# Side-chain substitutions in a minibinder against a DUF2087 domain

The site on this DUF2087 domain-containing protein from Campylobacterales posed a mixed chemical problem. Aromatic and aliphatic side chains from several helices and a loop lay beside charged and polar groups, so a binder had to cover a greasy surface while accommodating its polar neighbours. The starting design was a helical minibinder of 89 residues.

Target sequence: MHYQYLKNFISERVRKNDIFVPAMILFLIKNEGHGTIQEIARLLYIFDFRHDLEYYDTIVEKFAGVLLEEYNIVRREGRTYYLHTWPLNKNEIFAITKQCMEVSNGFFTNLHNPDEPLRKAS

Starting binder sequence: MSKKSKFTKKEKKYIKKAFKDVEKELDKQIKEFFKDKNISEEELKELKEKIYKEAEKEVEKKEIDVSDPKELYNVVRKAVFIAFFLIFI

Structure prediction before any mutation:
Amino acid sequence: MHYQYLKNFISERVRKNDIFVPAMILFLIKNEGHGTIQEIARLLYIFDFRHDLEYYDTIVEKFAGVLLEEYNIVRREGRTYYLHTWPLNKNEIFAITKQCMEVSNGFFTNLHNPDEPLRKAS
Amino acid sequence: MSKKSKFTKKEKKYIKKAFKDVEKELDKQIKEFFKDKNISEEELKELKEKIYKEAEKEVEKKEIDVSDPKELYNVVRKAVFIAFFLIFI
């Protein structure tokens, strides 16, 4: 149930040029189903280094986290997000990781494009 | 036609250059990611070496046009991010 629900969400709701939602999911499944806004923002900063770190705090708290809460993928307690779709076994984590990288493919094909994919996050 | 003979010596030079460009760009972000973690400089160096070696394996699996510098850079950068994520602390 957790695996299939998360798999369907990524397929149906994550846009092709989005790096932020799949990266947040990736952090959470690799960090035992939880992560602080700051931890997730630092990962986003690695994936998309076009802005300062504070910008990625905003992306997590006001955009990616809001979407994931709306679809019951996560819950938030204070500054920490917890996956509802947890636990996952090693094979499921591997499959979701591949899926997140696949849906993010459009972001990586546009890295040198001055038309920033980040605008769709706002 | 084997996987190892897929790229010529000239094409391998393009791939190596793309890796150097990606390394140069990501140094700051990787350092920031580990800023408040207890990791030594030697541990960070070893981690980065593992990331880039794993990324090289991933690039060798891809069907890419190594003569297109933009496509090559983007493929290399994605491979590095995948490797970083799989290995990250």
């Amino acid at each position: 149930m957790h695996y299939q629900y998360l798999k369907n969400f990524i397929s149906e709701r994550v846009r092709k040029n989005d790096i932020f939602v799949p990266a947040m999911i990736l952090f959470l499944i690799k960090n035992e189903g939880h992560g602080t806004i700051q931890e997730i923002a630092r990962l986003l900063y690695i994936f998309d280094f076009r802005h300062d770190l504070e910008y990625y705090d905003t992306i997590v708290e006001k955009f990616a986290g809001v979407l994931l809460e709306e679809y019951n993928i996560v819950r938030r307690e204070g500054r920490t997000y917890y996956l509802h779709t947890w636990p996952l076994n090693k094979n499921e984590i591997f499959a979701i990781t591949k899926q997140c990288m696949e849906v993010s493919n459009g972001f990586f094909t546009n890295l040198h494009n001055p038309d920033e994919p980040l605008r769709k996050a706002s | 036609m084997s996987k190892k003979s897929k790229f010529t010596k000239k094409e391998k030079k393009y791939i190596k250059k793309a890796f150097k460009d990606v390394e140069k760009e990501l140094d700051k972000q990787i350092k920031e990611f580990f800023k408040d973690k207890n990791i030594s400089e030697e541990e960070l160096k070893e981690l980065k070496e593992k990331i880039y070696k794993e990324a090289e394996k991933e690039v060798e699996k891809k069907e890419i046009d190594v003569s297109d510098p933009k496509e090559l850079y983007n493929v290399v950068r994605k491979a590095v991010f995948i490797a970083f994520f799989l290995i990250f602390i």

All structures and outcomes were computed by structure prediction, and none was measured in an experiment. Each variant was compared with the parent sequence, meaning the best design up to that point. Substitutions always refer to the binder.

## Variant 1: E25W and F33Q

E25W with F33Q weakened the modelled interaction. In the binder's first helix, Glu25 had rested against target Phe49, and Phe33 against target Arg42, Leu43 and Ile46. The variant could not be placed with confidence, leaving its contacts unknown. Replacing the ring with a polar amide may have cost nonpolar packing, but the tryptophan could also have contributed.

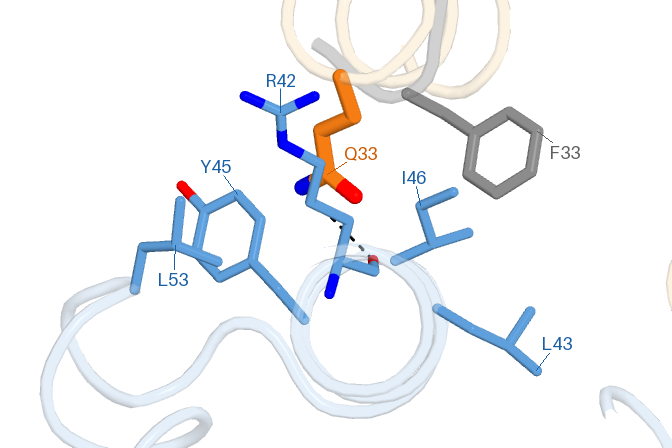
F33Q is shown near target Arg42, Leu43, Tyr45, Ile46 and Leu53, with the old side chain in gray, the new one in orange and target residues in blue. Throughout, dashed lines are the polar contacts of just the one model drawn; some don't hold up in repeat predictions, and the text doesn't count them.

## Variant 2: E32W and F33E

The predicted interaction also became weaker with E32W and F33E, and no reliable pose emerged. Binder Glu32 had lain against target Tyr45. A carboxylate at position 33 could in principle pair with target Arg42, but it was probably a poor partner for Leu43 and Ile46. The effect of Trp32 was not separable.

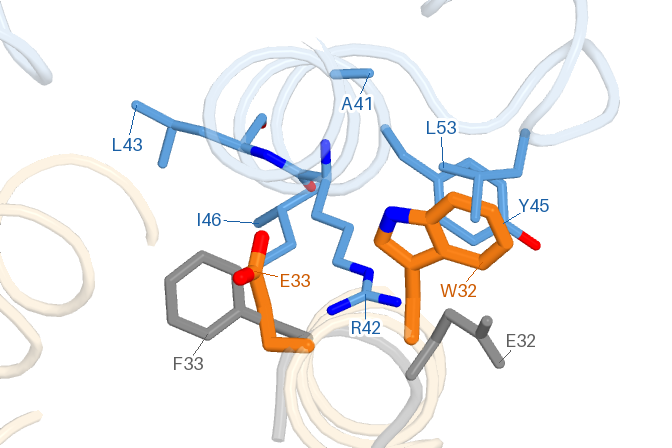
F33E and E32W are overlaid on the earlier design's pose, near target Arg42, Leu43, Tyr45 and Ile46.

## Variant 3: Y73K and F84Y

Combining Y73K and F84Y in the third helix gave a weaker modelled interaction. Binder Tyr73 had touched target His112, and binder Phe84 had packed against target Ile46. One substitution exchanged a ring for a flexible cation, and the other added a hydroxyl at a nonpolar contact. With the pose uncertain, neither could be singled out.

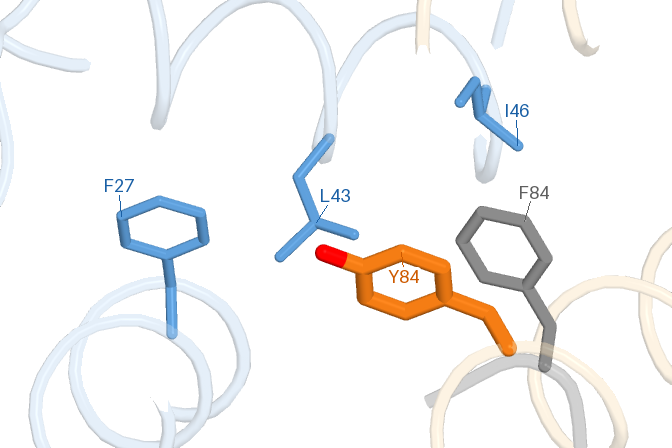
F84Y is shown with target Phe27, Leu43 and Ile46.

## Variant 4: R77H

R77H alone weakened the predicted interaction and left no dependable pose. Binder Arg77 had hydrogen-bonded to the backbone of target Phe47 while lying against Phe49 and Leu111. The shorter, mostly neutral histidine probably could not reproduce this combination of reach and hydrogen bonding.

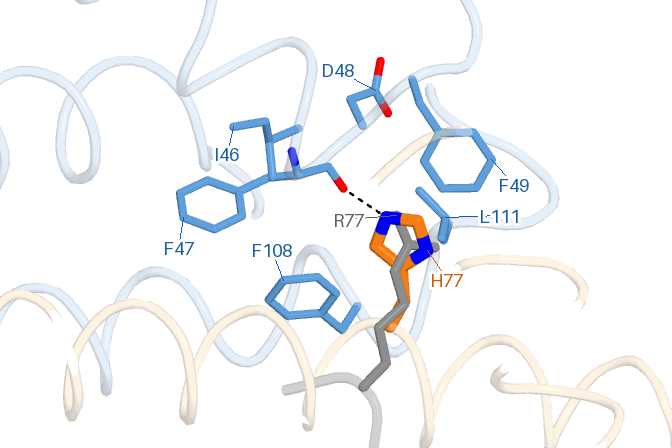
R77H is shown among target Ile46, Phe47, Asp48, Phe49, Phe108 and Leu111.

## Variant 5: Y73S and I82P

With Y73S and I82P, the modelled interaction was weaker and the binder's placement unresolved. Serine removed the ring that had met target His112, while proline replaced an isoleucine in contact with target Met101. Proline lacks a backbone amide hydrogen and may have disturbed the third helix, although it was not tested alone.

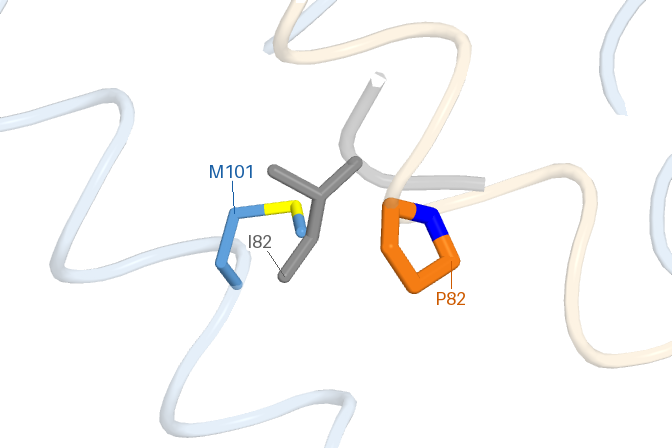
I82P is shown beside target Met101.

## Variant 6: F33L and I82L

F33L and I82L together weakened the modelled interaction. Both preserved hydrophobicity, at positions that had faced target Arg42, Leu43 and Ile46, and target Met101, respectively. No trustworthy pose was available to explain the result, but it suggested that shape mattered at one or both positions.

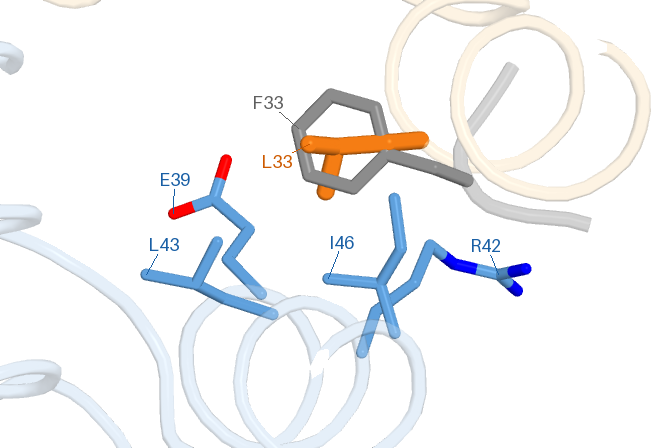
F33L is shown with target Glu39, Arg42, Leu43 and Ile46.

## Variant 7: F81W

The single substitution F81W made the predicted interaction weaker. Binder Phe81, in the third helix, had packed against target Phe47 and Phe108. The larger indole may not have fitted this aromatic environment, though the model was too uncertain to show a clash.

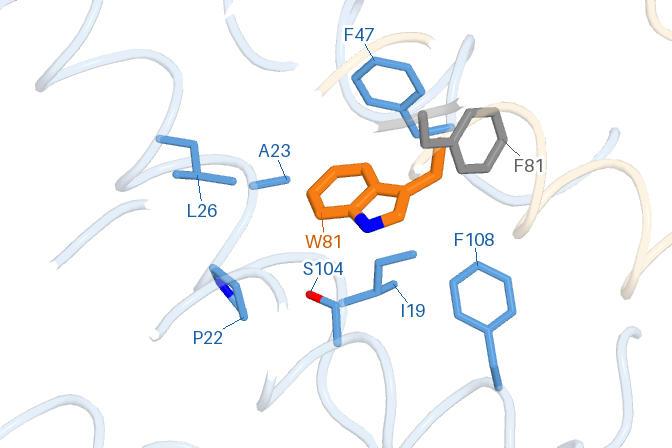
F81W is shown with surrounding target residues, including Ile19, Leu26, Phe47 and Phe108.

## Variant 8: Q29R and E32L

Q29R with E32L made the modelled interaction much stronger. Binder Arg29 kept the glutamine's packing against target Tyr45, Ile46 and Phe49 and added hydrogen bonds to the backbones of Tyr45 and Asp48. Binder Leu32 retained the Tyr45 contact, packed against target Arg42 and hydrogen-bonded to it through its own backbone.

Elsewhere, binder Ile30 reached target Ile46 and binder Lys37 formed a salt bridge with target Glu39, although binder Lys35 came near the like-charged Arg42. A long hydrogen-bond donor and a nonpolar neighbour plausibly seated the first helix better, but their contributions were not separated. Both were carried into the new parent sequence.

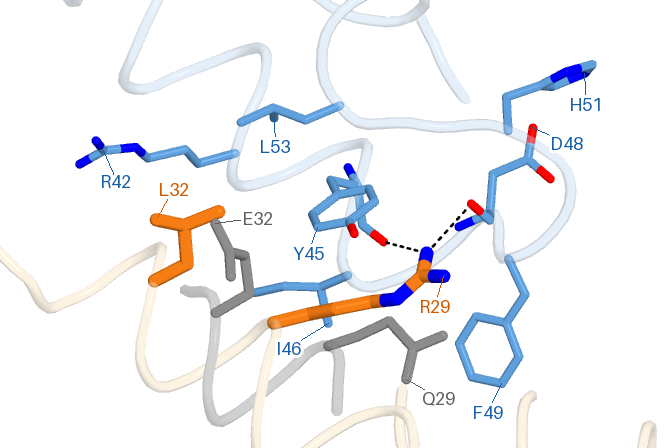
Q29R and E32L are shown with target residues including Arg42, Tyr45, Ile46, Asp48 and Phe49.

## Variant 9: L32M and F81N

The modelled interaction became weaker with L32M and F81N. Binder Met32 kept the leucine's packing and reached target Leu53, but lost the backbone hydrogen bond to Arg42. In this parent sequence, Phe81 had contacted target Ile19, Phe47, Met101, Ser104 and Phe108, whereas Asn81 retained only the aromatic partners. Binder Phe85 also lost target Leu43, while binder Ile89 gained target Leu26. An underfilled hydrophobic pocket was a plausible, though not isolated, cause.

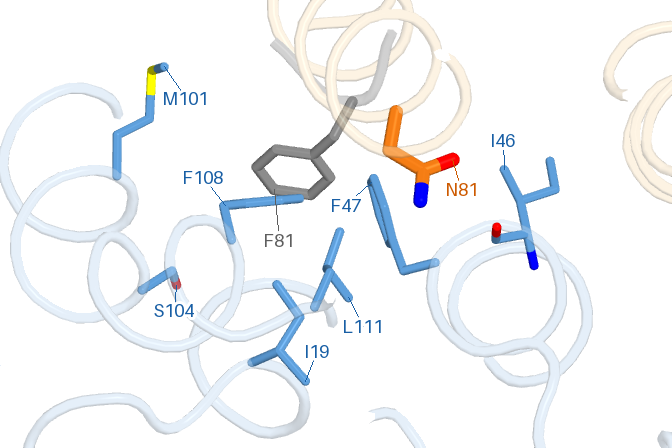
F81N is shown with target residues including Ile19, Phe47, Met101, Ser104 and Phe108.

## Variant 10: R29H and F33M

R29H and F33M produced a much weaker predicted interaction, with no credible pose. The pair removed both the arginine that bonded to the target backbone and the ring that lay against target Phe27, Arg42, Leu43 and Ile46. The first helix may therefore have lost polar anchoring and packing together.

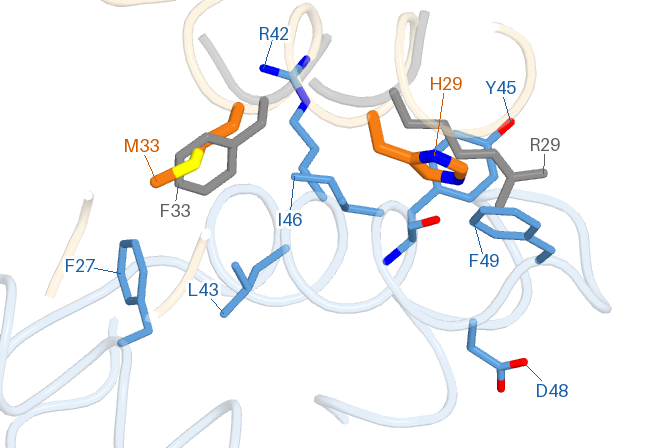
F33M and R29H are overlaid on the earlier design's pose, near target Phe27, Arg42, Leu43, Tyr45, Ile46, Asp48 and Phe49.

## Variant 11: F33Y and K35L

F33Y with K35L weakened the modelled interaction. Binder Tyr33 kept the phenylalanine's partners, and Leu35 removed the like-charge approach to target Arg42 without making a stable contact. Binder Arg77 gained target Phe108, but binder Leu32 lost its backbone hydrogen bond to Arg42. These changes did not clearly explain the outcome, though burying the tyrosine hydroxyl may have been costly.

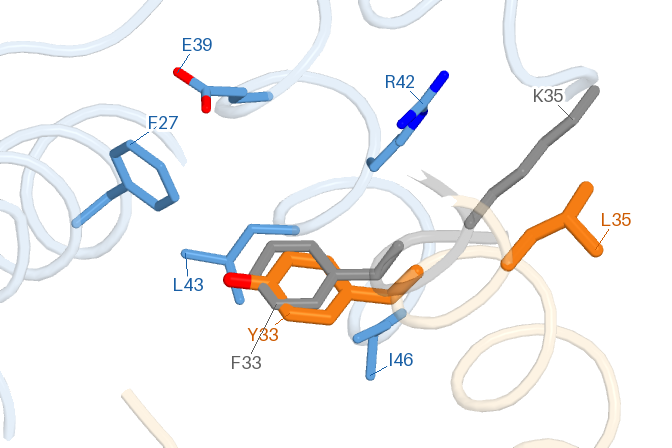
F33Y and K35L are shown with target Phe27, Glu39, Arg42, Leu43 and Ile46.

## Variant 12: K78Q

K78Q strengthened the modelled interaction. In the parent sequence, Lys78 of the third helix had only packed against target Phe108, its earlier hydrogen bonds being absent. Gln78 kept that packing and hydrogen-bonded to target Asn105. A neutral amide probably suited this partly nonpolar spot better than a cation, and the substitution was carried forward.

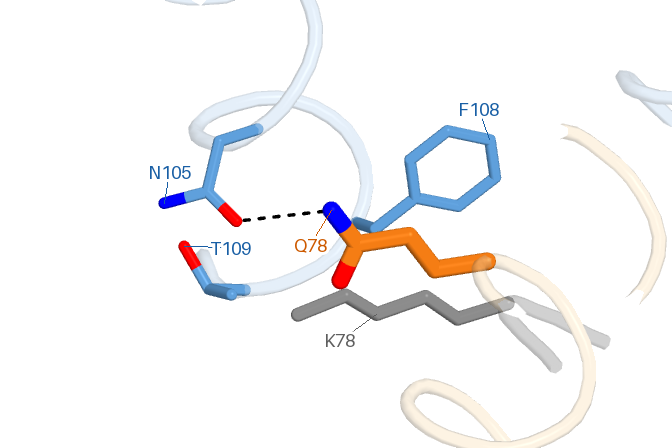
K78Q is shown with target Asn105, Phe108 and Thr109.

## Variant 13: F33S and K70R

The predicted interaction was far weaker with F33S and K70R. Binder Ser33 hydrogen-bonded to the backbone of target Arg42 and still touched Ile46, but lost the ring's packing against Phe27, Arg42 and Leu43. Binder Leu32 and Phe88 lost packing against target Arg42 and Lys30, respectively. Arg70 merely grazed target Asn113, where the lysine had made no lasting contact. The new hydrogen bond apparently did not compensate for the lost nonpolar surface.

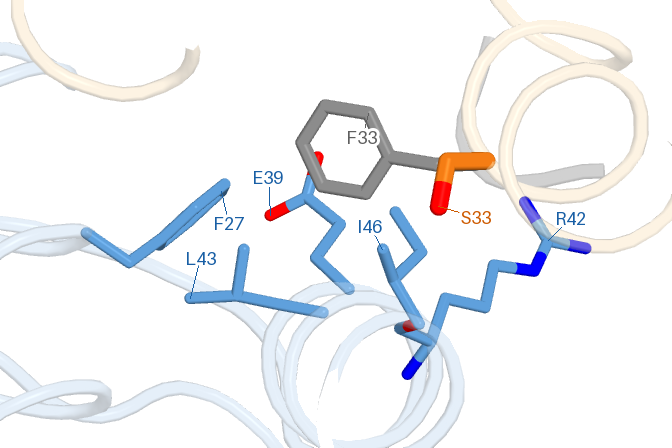
F33S is shown with target Phe27, Glu39, Arg42, Leu43 and Ile46.

## Variant 14: F85Y

F85Y alone greatly weakened the modelled interaction. Binder Phe85, late in the third helix, had packed against target Leu26 and Leu43, with a backbone hydrogen bond to Lys30. Tyr85 kept Leu26 but otherwise shifted to Phe47 and Met101. Binder Phe81 lost target Leu26, and binder Ile82 lost target Met101. The added hydroxyl seemed to fit this hydrophobic region poorly and to unsettle neighbouring contacts.

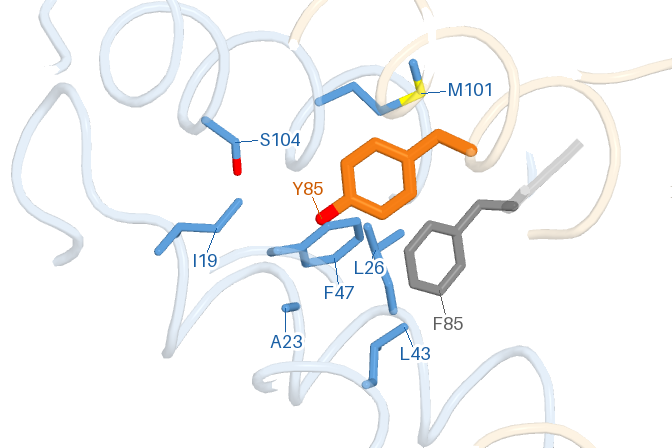
F85Y is shown with target residues including Leu26, Leu43, Phe47 and Met101.

## Variant 15: N74S and L86I

N74S with L86I left the modelled interaction essentially unchanged. Binder Ser74 hydrogen-bonded to the backbone of target Phe108, which the asparagine had only brushed, while Ile86 lost the leucine's contact with target Met101. Binder Arg29 gained a bond to the target Phe49 backbone, but binder Tyr73 lost Phe49 and Arg77 lost its bond to the Phe47 backbone. Gains and losses may have cancelled, and neither substitution was kept.

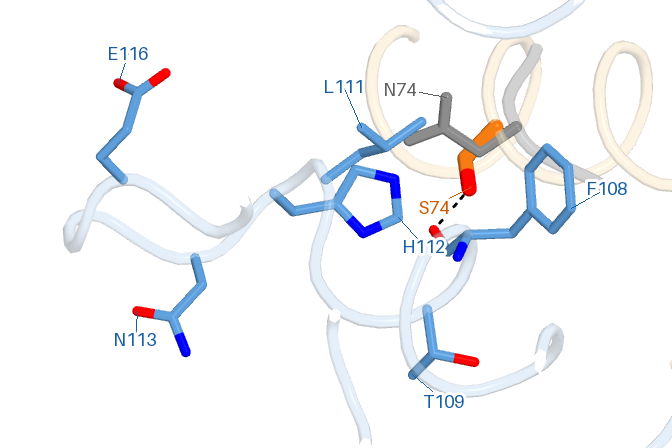
N74S is shown with target residues including Phe108, Thr109, Leu111 and His112.

## Variant 16: F33W and F85Y

F33W and F85Y together gave a much weaker predicted interaction. Binder Trp33 retained the phenylalanine's partners. Tyr85 hydrogen-bonded to the backbone of target Leu26 and packed against Leu26, Lys30, Thr97 and Met101, leaving Leu43. Binder Arg29 and Phe81 gained contacts, but binder Leu26 and Ile30 lost target Ile46, and Leu32 lost its packing on Arg42. Because F85Y was already very unfavourable alone, the tryptophan's effect remained unclear.

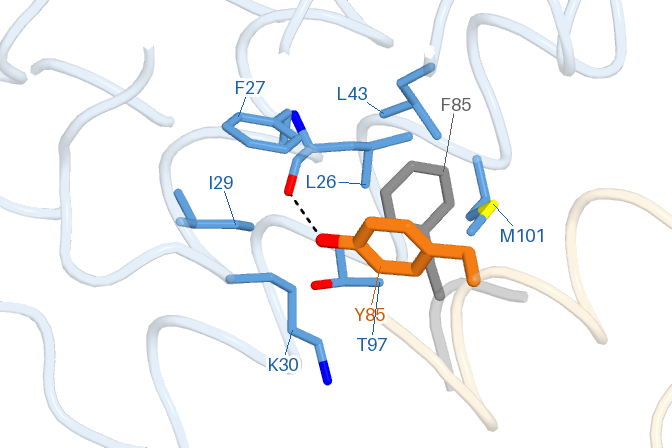
F85Y is shown with target residues including Leu26, Lys30, Leu43, Thr97 and Met101.

## Variant 17: D21E and V80I

The modelled interaction grew stronger with D21E and V80I. Neither aspartate nor glutamate at binder position 21 contacted the target steadily, and Ile80, like the valine, only skimmed target Phe47. Binder Phe85 gained packing against Phe47, but the direct contacts offered little explanation. Better helix propensity or internal packing may have helped. Both substitutions entered the parent sequence.

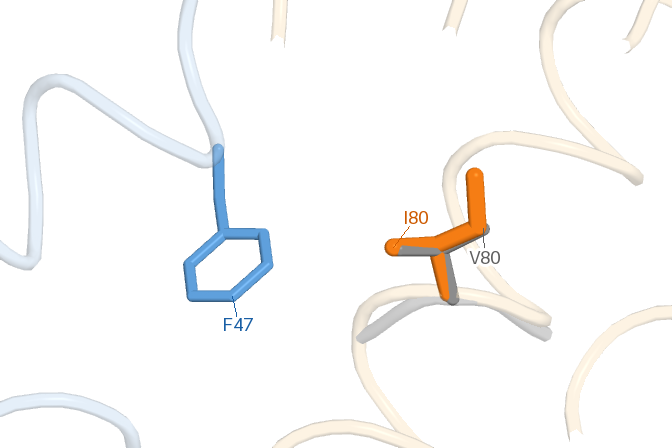
V80I is shown beside target Phe47.

## Variant 18: R77H

On this parent sequence, R77H made the predicted interaction far weaker. Binder His77 packed against target Phe47, Phe49, Phe108 and Leu111 but lacked the arginine's hydrogen bond to the Phe47 backbone. Binder Asn74 also lost target Leu111, and binder Phe81 lost target Met101. Since variant 15 had lost the same bond without a net penalty, arginine's length and charge probably mattered as well.

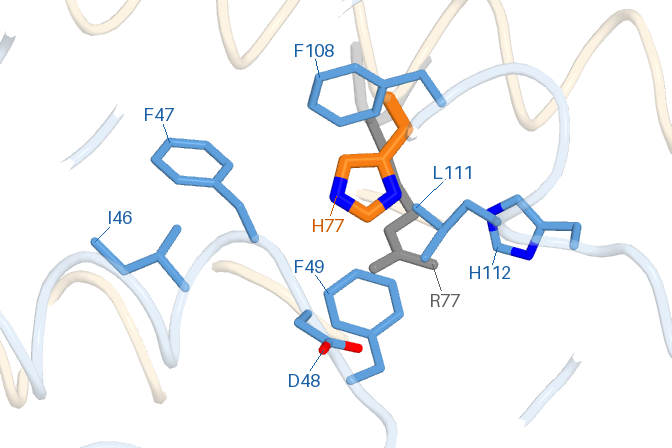
R77H is shown with target residues including Phe47, Phe49, Phe108 and Leu111.

## Variant 19: Q78M

Q78M made no appreciable difference to the modelled interaction and was not retained. Binder Met78 packed against target Asn105 and Phe108, giving up the glutamine's hydrogen bond. That bond thus appeared replaceable by packing, and the earlier benefit of K78Q may have come partly from removing a charge.

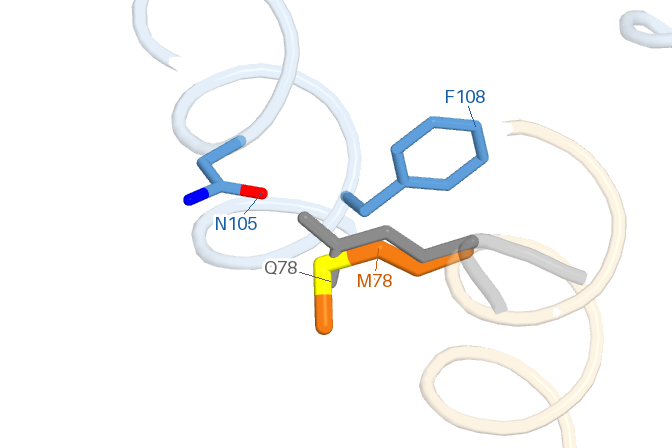
Q78M is shown with target Asn105 and Phe108.

## Final design and the preferences of the site

The best design was variant 17, which carried D21E, Q29R, E32L, K78Q and V80I. Its interface was predicted with confidence, and its modelled interaction was much stronger than that of the starting design.

Final binder sequence: MSKKSKFTKKEKKYIKKAFKEVEKELDKRIKLFFKDKNISEEELKELKEKIYKEAEKEVEKKEIDVSDPKELYNVVRQAIFIAFFLIFI

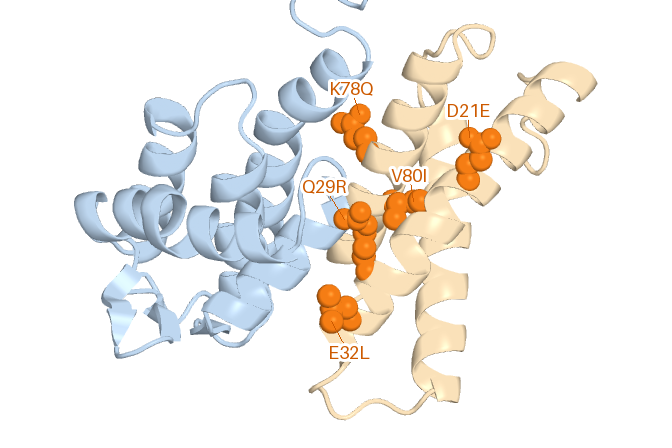
The final complex is shown with the target in pale blue, the binder in pale orange and the side chains that differ from the start as orange spheres.

The predictions favoured a hydrophobic core built on binder Phe33, Phe81 and Phe85, supported by Phe84, covering target Leu26, Phe27, Leu43, Ile46, Phe47, Met101 and Phe108. Tryptophan at 81 and tyrosine at 85 were each unfavourable alone. Every variant that replaced Phe33 also had a weaker modelled interaction, although each carried a second substitution.

Around this core, the predictions favoured arginines at binder positions 29 and 77, long enough to pack on target Phe49 and bond to the nearby backbone. Arg29 was favoured together with a nonpolar Leu32 against target Arg42 and Tyr45, while position 78 suited a neutral glutamine or methionine beside target Asn105 and Phe108. Binder Asp36 and Lys37 supplied peripheral salt bridges to target Arg42 and Glu39, and Glu21 with Ile80 appeared to help indirectly. The predictions argued against shortening the arginines to histidine and against making the core rings larger, smaller or more polar, even where doing so added a hydrogen bond.